A binder to the Microcin J25-processing protein McjB C-terminal domain-containing protein from Actinomycetes faced a problem of mixed chemistry. The site combined nonpolar side chains, which tend to favor burial, with charged groups and backbone edges, which are costly to shield from water without a polar partner.

The target sequence was: MALGTEFEVDVRRGERSAAAWAVRAARVLVRLPPRRIEWILKQLHRGSRPAPFDDAERWRRRVVEVSPDAAGRYGCLTRSVATTLLSRRYGAWTTWCVGVRTELPFAAHAWVEADGKLVGEAGDMTTFSRLIVVGRHVNVGDDVS

The starting design, a 73-residue minibinder, was: MKKYEDLTPKQQKAFELMYEMYKNNGESFNKAYAKEILKLYMKKQGIELDEDMTDEQIDKILEVLEEKLKEEQ

Predicted starting complex, target first:
């Protein structure tokens, strides 16, 4: 059964197809050392616009829909890279982050951010220490005061 | 080749965190990736590890640490 308008169904189908390709590309990229992944993503970031939070959340959801293996905590690297690649496919960039979850359990983690917020991650910004960041967009108004 | 006992207390702490990270990230992060992320974290915290330390040396230290933690149980 259709879950929305015919236009919305077509958009969802297109995004899931693009997400499938993004996941395949991400699986290749995550075989590389982290600094090489960082370098590649820095090149791809050029010319993109900041992703709106709602788009980033939707794109992450598409990646999870097409790749159940990437849905859990153990698939975070592939999931984050695929989400970033998917956003680039649509001319946008979700900030790609790798770092450490500093509260229990202490673990390496990879995620994306949009509008300065975590996209689809449990917890808040205080539970993560960013170590690699690609595509952070500086908000002009952050230091207005 | 450095052994666990030759490490400073700060360096020993870094390996304890590396062991915990490896345990918690198992299949989702390969071992080399987790080691690199931990090295970056330790550098941010002001704890330096020998840059020339090989993966084999790191693995041997982690094995000793694992056995020590089991003995404390």
């Amino acid at each position: 059964m259709a879950l929305g308008t015919e236009f919305e169904v077509d958009v969802r189908r297109g995004e899931r197809s693009a997400a499938a390709w993004a996941v395949r590309a991400a699986r290749v990229l995550v075989r590389l050392p982290p600094r090489r992944i960082e370098w590649i993503l820095k090149q791809l970031h050029r010319g993109s616009r900041p992703a709106p939070f709602d788009d980033a959340e939707r794109w992450r959801r598409r990646v999870v829909e097409v790749s159940p293996d990437a849905a859990g905590r153990y698939g975070c690297l592939t999931r984050s890279v695929a989400t970033t690649l998917l956003s680039r496919r649509y001319g946008a960039w979700t900030t790609w982050c790798v770092g450490v979850r500093t509260e229990l359990p202490f673990a390496a983690h990879a995620w994306v951010e949009a509008d300065g917020k975590l996209v689809g991650e449990a917890g808040d910004m205080t539970t993560f220490s960013r170590l690699i960041v690609v595509g952070r967009h500086v908000n002009v108004g952050d230091d207005v005061s | 080749m450095k052994k666990y006992e030759d490490l400073t207390p700060k360096q020993q702490k870094a390996f304890e965190l590396m062991y915990e990270m490896y345990k918690n990230n198992g299949e989702s992060f390969n071992k080399a990736y987790a080691k690199e992320i931990l090295k970056l974290y330790m550098k941010k915290q002001g704890i330096e590890l020998d840059e020339d330390m090989t993966d084999e040396q790191i693995d041997k230290i982690l094995e000793v640490l694992e056995e020590k933690l089991k003995e404390e149980q």

All structures and outcomes described here came from computation, not measurement. The binder's first helix lay along target residues P105 to A108, while its second ran from target P34 and R35 to the strand carrying L131 and I132.

The first trial combined E20M, E36K and K44H, and the predicted effect was strongly negative. Binder E20 had rested against target F106, E36 had formed a salt bridge with target R35, and K44 had hydrogen-bonded to target S129 and the R130 backbone. The variant could not be placed reliably. Charge reversal beside R35 and the shorter reach of histidine were plausible, but inseparable, causes.

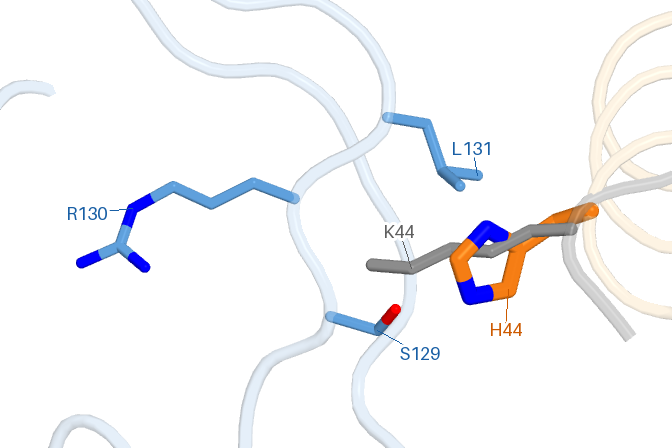
K44H near target S129, R130 and L131, with the variant overlaid on the earlier pose, the old side chain gray, the new one orange and target residues blue. Dashes in these pictures mark polar contacts in a single prediction; a bond that most other predictions lack is treated as absent in the text.

E36P, tried alone, was expected to reduce affinity. No dependable binding pose emerged. Proline could not replace glutamate's salt bridge to target R35 and, lacking a backbone NH, may also have distorted the second helix.

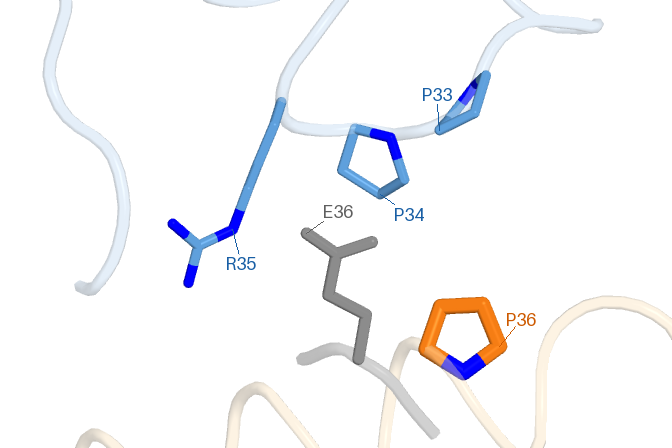
E36P beside target P33, P34 and R35, overlaid on the earlier pose.

For E20K, M21N and Y41E together, the predicted effect was negative. All the original residues had touched target F106, with M21 also covering A107 and A108, and Y41 reaching V100 and L131. The new pose was uncertain, but polar replacements for methionine and tyrosine probably suited this greasy surface poorly.

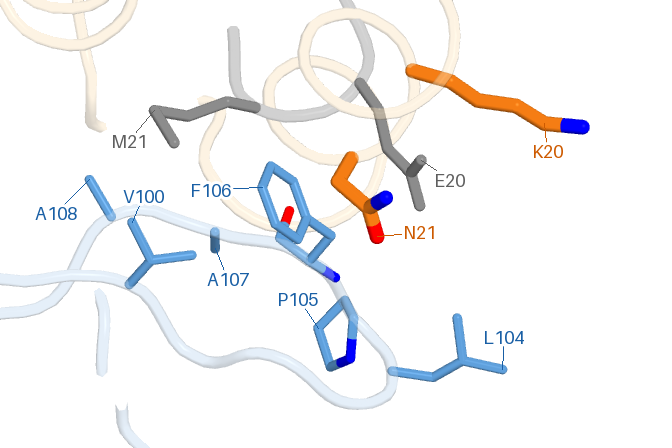
M21N and E20K near target F106, A107 and A108, overlaid on the earlier pose.

The next trial, L17M with M21I and E36Y, was expected to enhance affinity. Flexible M17 kept target F106 and reached V100, while branched I21 retained A107 and A108 but left F106. Y36 gave up the salt bridge, yet stayed against target P34 and R35, added I132 and hydrogen-bonded to E38. Wider nonpolar coverage may have outweighed the lost ion pair, although no mutation could be credited individually. This variant became the current lead.

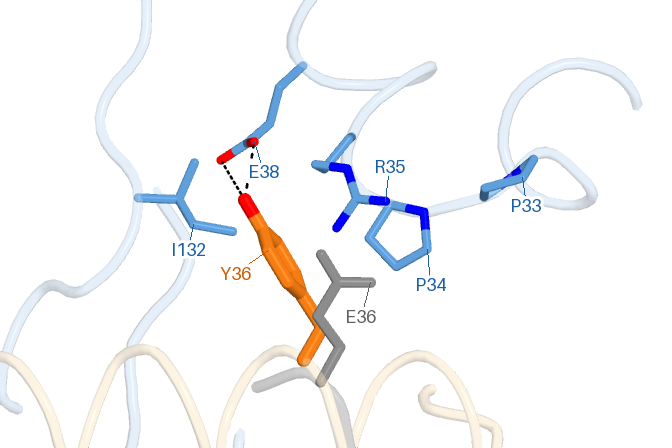
E36Y among target P34, R35, E38 and I132.

Y33W on this background had a positive predicted effect. Tyrosine had touched target P34 and L77; tryptophan kept these and extended to target I37, W96, V98 and I132. The larger indole ring apparently filled a hydrophobic hollow between the target's helices and strands. W33 joined the current lead.

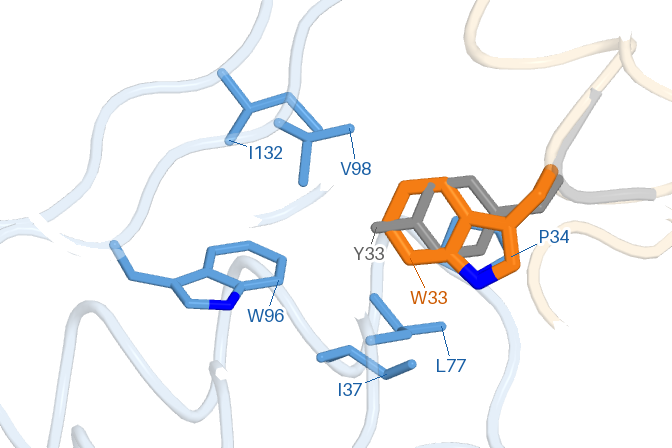
Y33W with target P34, I37, L77, W96, V98 and I132.

Pairing Y36F with I37A was expected to reduce affinity sharply. F36 preserved the ring's packing but had no hydroxyl to bond with target E38, and binder A37 only grazed target L131, where isoleucine had packed. Either loss, or both, could have been responsible, and neither mutation was kept.

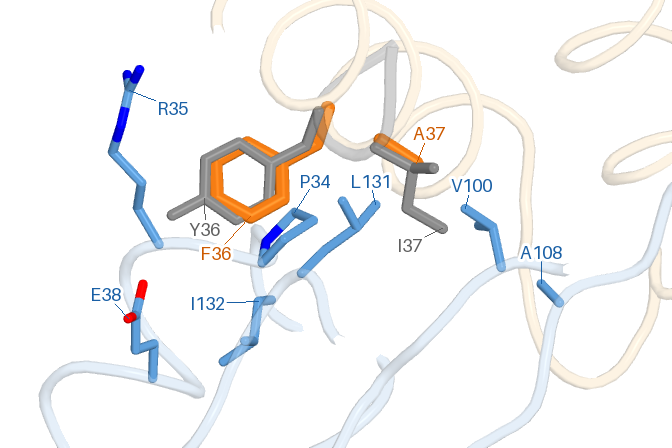
Y36F and I37A near target P34, R35, E38, L131 and I132.

With E16Y and N25Q, predicted affinity rose. Glutamate had scarcely reached target F106, whereas Y16 lay against it. In the current lead, N25 had only brushed target A107 and A108; glutamine, longer by one methylene, packed against A107 and hydrogen-bonded to the A108 backbone. Binder E20 also gained a bond to the F106 backbone. Aromatic packing and better amide reach may both have helped, and the pair was carried forward.

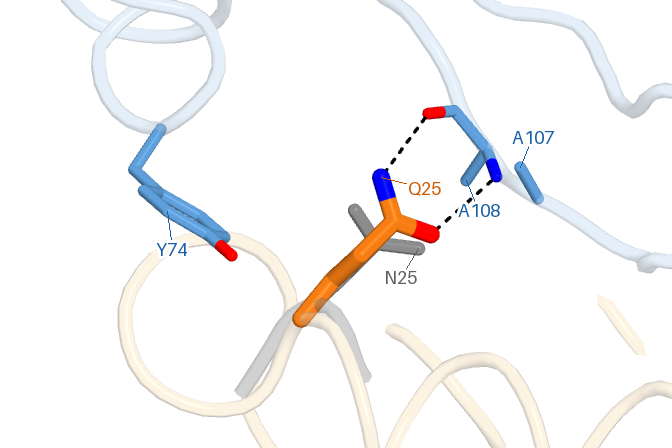
N25Q near target Y74, A107 and A108.

N24K and I37L left predicted affinity essentially unchanged. Binder residue 24 lost its faint contact with target Y74, and L37 met target L131 as isoleucine had, suggesting that either aliphatic shape could serve. Although the backbone bond from binder E20 disappeared, there was no evident net cost. The current lead was retained.

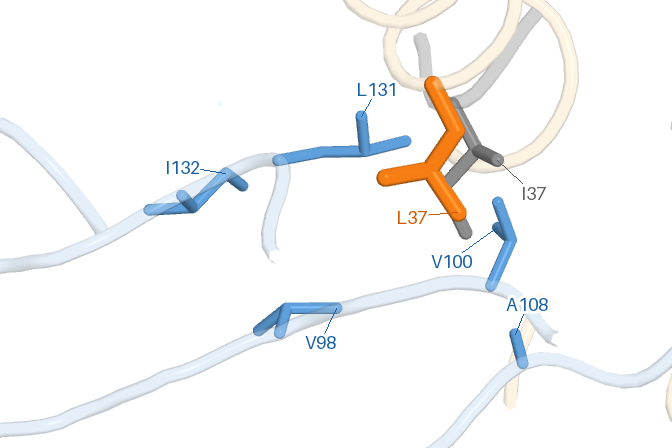
I37L near target V98, V100, L131 and I132.

The predicted effect of F29A was strongly negative. From the loop between the binder's helices, phenylalanine had contacted target C76, L77, A108 and H109, and alanine held none of them. The backbone bonds made by binder E20 and Q25 vanished too, suggesting that the ring anchored the neighboring helix as well as burying nonpolar surface.

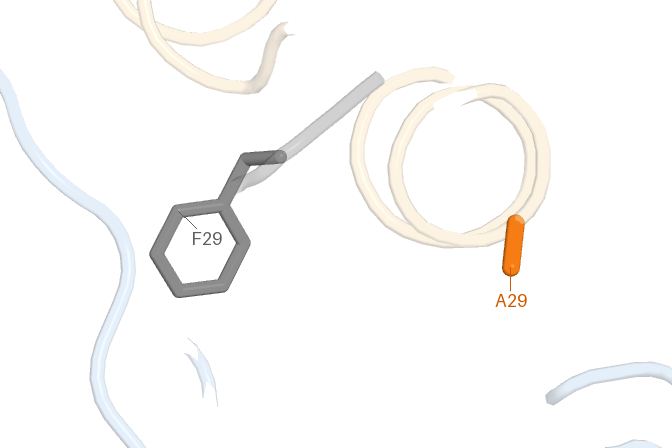
F29A, with the old binder overlaid on the new pose and no target residue close enough to draw.

Combining N24K with D50L made no appreciable predicted difference. K24 stayed clear of the target, and binder loop position 50 made no lasting contact as either aspartate or leucine. The added hydrophobic group apparently had nothing on the target to cover, and the pair was set aside.

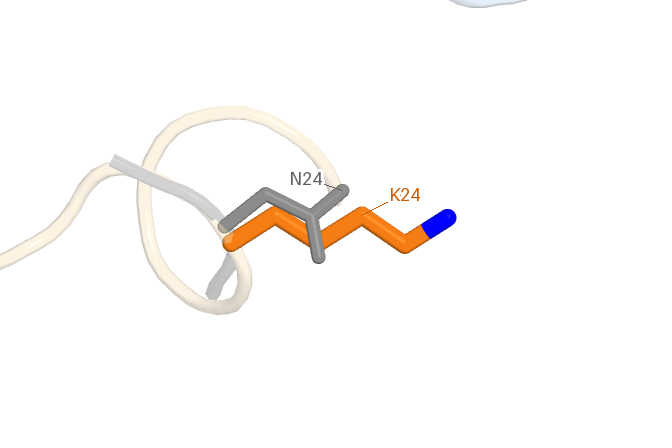
N24K, with no target residue close enough to draw.

N24K, S28V and K39R together were likewise predicted to be neutral. K24 skimmed target Y74 and P105. V28 still packed against Y74 but could not make serine's hydrogen bond to its backbone, and binder R39, replacing a lysine with no stable contact, approached the like-charged target R35. These apparent drawbacks carried no clear net penalty, and the current lead stood.

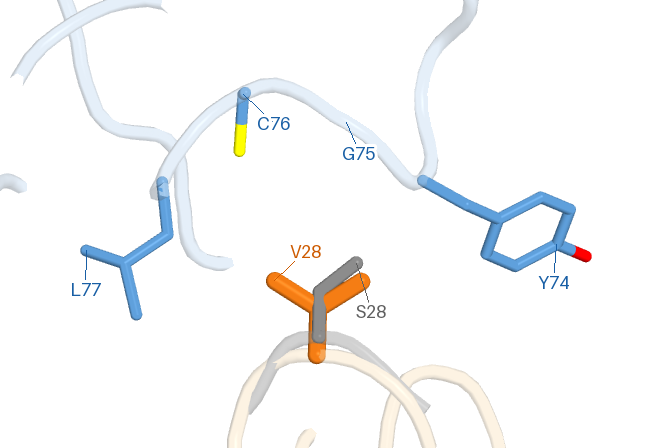
S28V beside target Y74, G75, C76 and L77.

A trial of N24G, Q25R and L40D was expected to reduce affinity. None of the new residues engaged the target steadily. Position 24 had contributed little, but Q25 had bonded to the target A108 backbone, and L40 had covered target L131 and I132. Aspartate was a poor chemical match for that aliphatic patch, and glycine may have loosened the first helix, though their separate effects remained unknown.

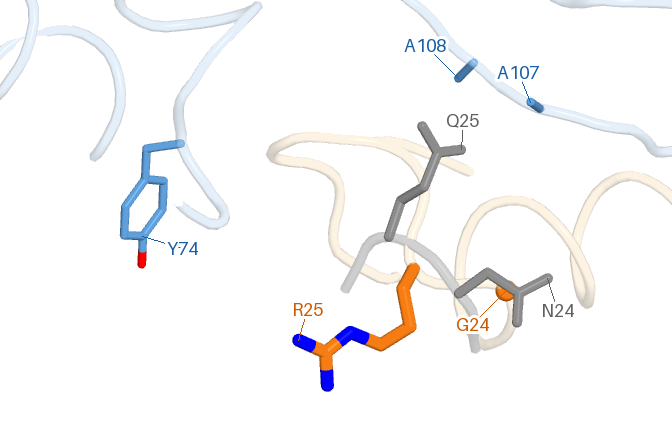
Q25R and N24G near target Y74, A107 and A108.

On its own, S28V had a negligible predicted effect. Valine again gave up the bond to the target Y74 backbone, this time packing against both Y74 and L77. Nonpolar contact may have compensated, or the bond may simply have been worth little. Serine remained in the current lead.

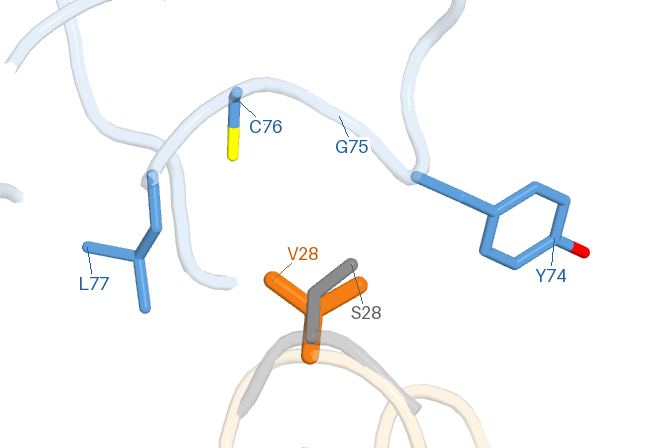
S28V with target Y74, G75, C76 and L77.

Predicted affinity also held steady with N24K and K35R. Lysine at binder position 24 touched target Y74 as lightly as asparagine had, and binder position 35 remained unengaged. A salt bridge between binder K44 and target D143, present in the current lead, was lost without apparent cost. Neither mutation was adopted.

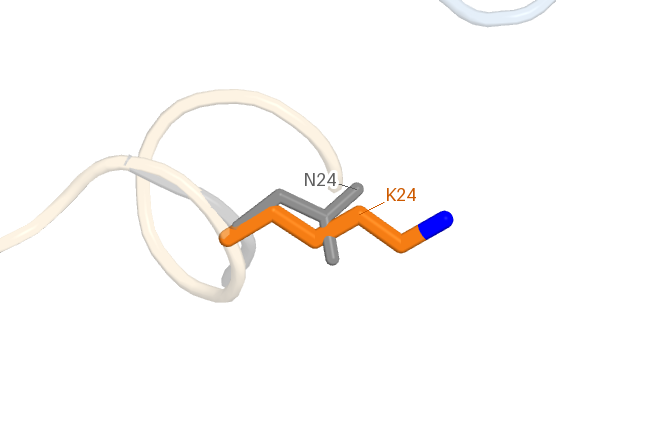
N24K, with no target residue near enough to be shown.

For E20D with Q25M, the predicted effect was negative. The shorter D20 still touched target F106 but lost the hydrogen bond to its backbone. M25 packed against target A107 and A108 but lacked glutamine's bonding amide. Because the E20 bond had disappeared in neutral trials, the Q25 bond was the likelier loss to matter, although this pair could not establish that.

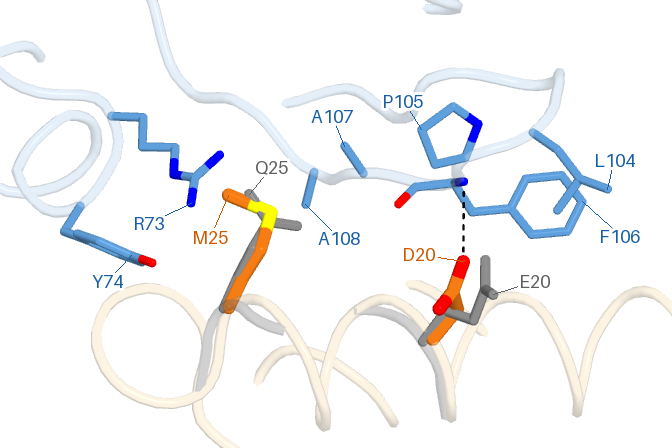
Q25M and E20D near target F106, A107 and A108.

Y41H was expected neither to enhance nor to reduce affinity. Histidine packed against target L131 just as tyrosine did in the current lead, so a smaller ring seemed sufficient. The bridge from binder K44 to target D143 again proved dispensable in the model, and Y41 stayed.

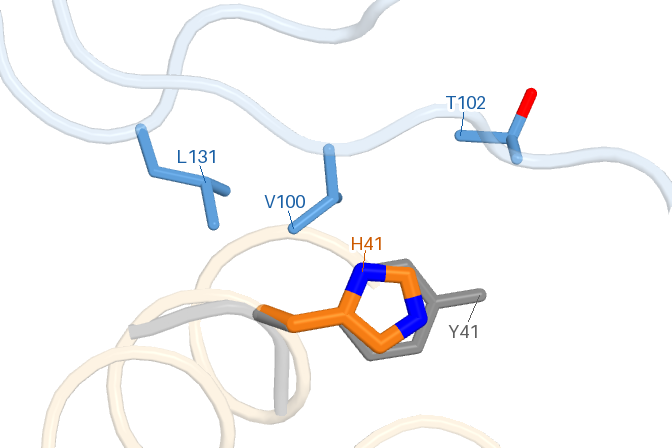
Y41H near target V100, T102 and L131.

The best design overall carried E16Y, L17M, M21I, N25Q, Y33W and E36Y. Its interface was modelled with confidence, and its predicted binding was far better than that of the starting design.

Its sequence was: MKKYEDLTPKQQKAFYMMYEIYKNQGESFNKAWAKYILKLYMKKQGIELDEDMTDEQIDKILEVLEEKLKEEQ

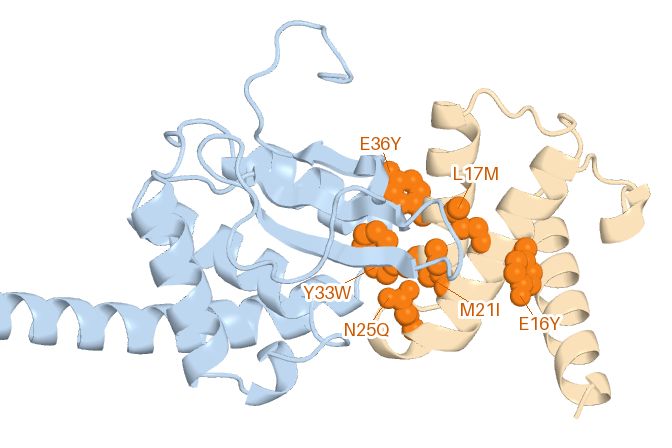
The final complex, with the target pale blue, the binder pale orange and side chains that differ from the start shown as orange spheres.

For this target, the predictions favored large aromatic anchors, most clearly binder F29 against target C76, L77, A108 and H109, and binder W33 in the hollow lined by target P34, W96 and V98. Evidence from combined mutations also supported nonpolar coverage of target V100 and F106 to A108 by binder Y16, M17 and I21, and of target L131 and I132 by aliphatic residues at binder positions 37 and 40. The favored polar groups had specific partners: the binder Y36 hydroxyl with target E38, and the Q25 amide with the target A108 backbone. Binder E20 and K44 bonded to the target backbone at either end of the site, while the substitutions tried at 24, 28, 35, 39 and 50, and histidine at 41, offered no evident gain. The predictions argued against alanine at binder position 29 and proline at 36 and, less directly, against shrinking residue 37, removing the polar groups at 25 and 36, or placing acidic side chains against the target's hydrophobic strands.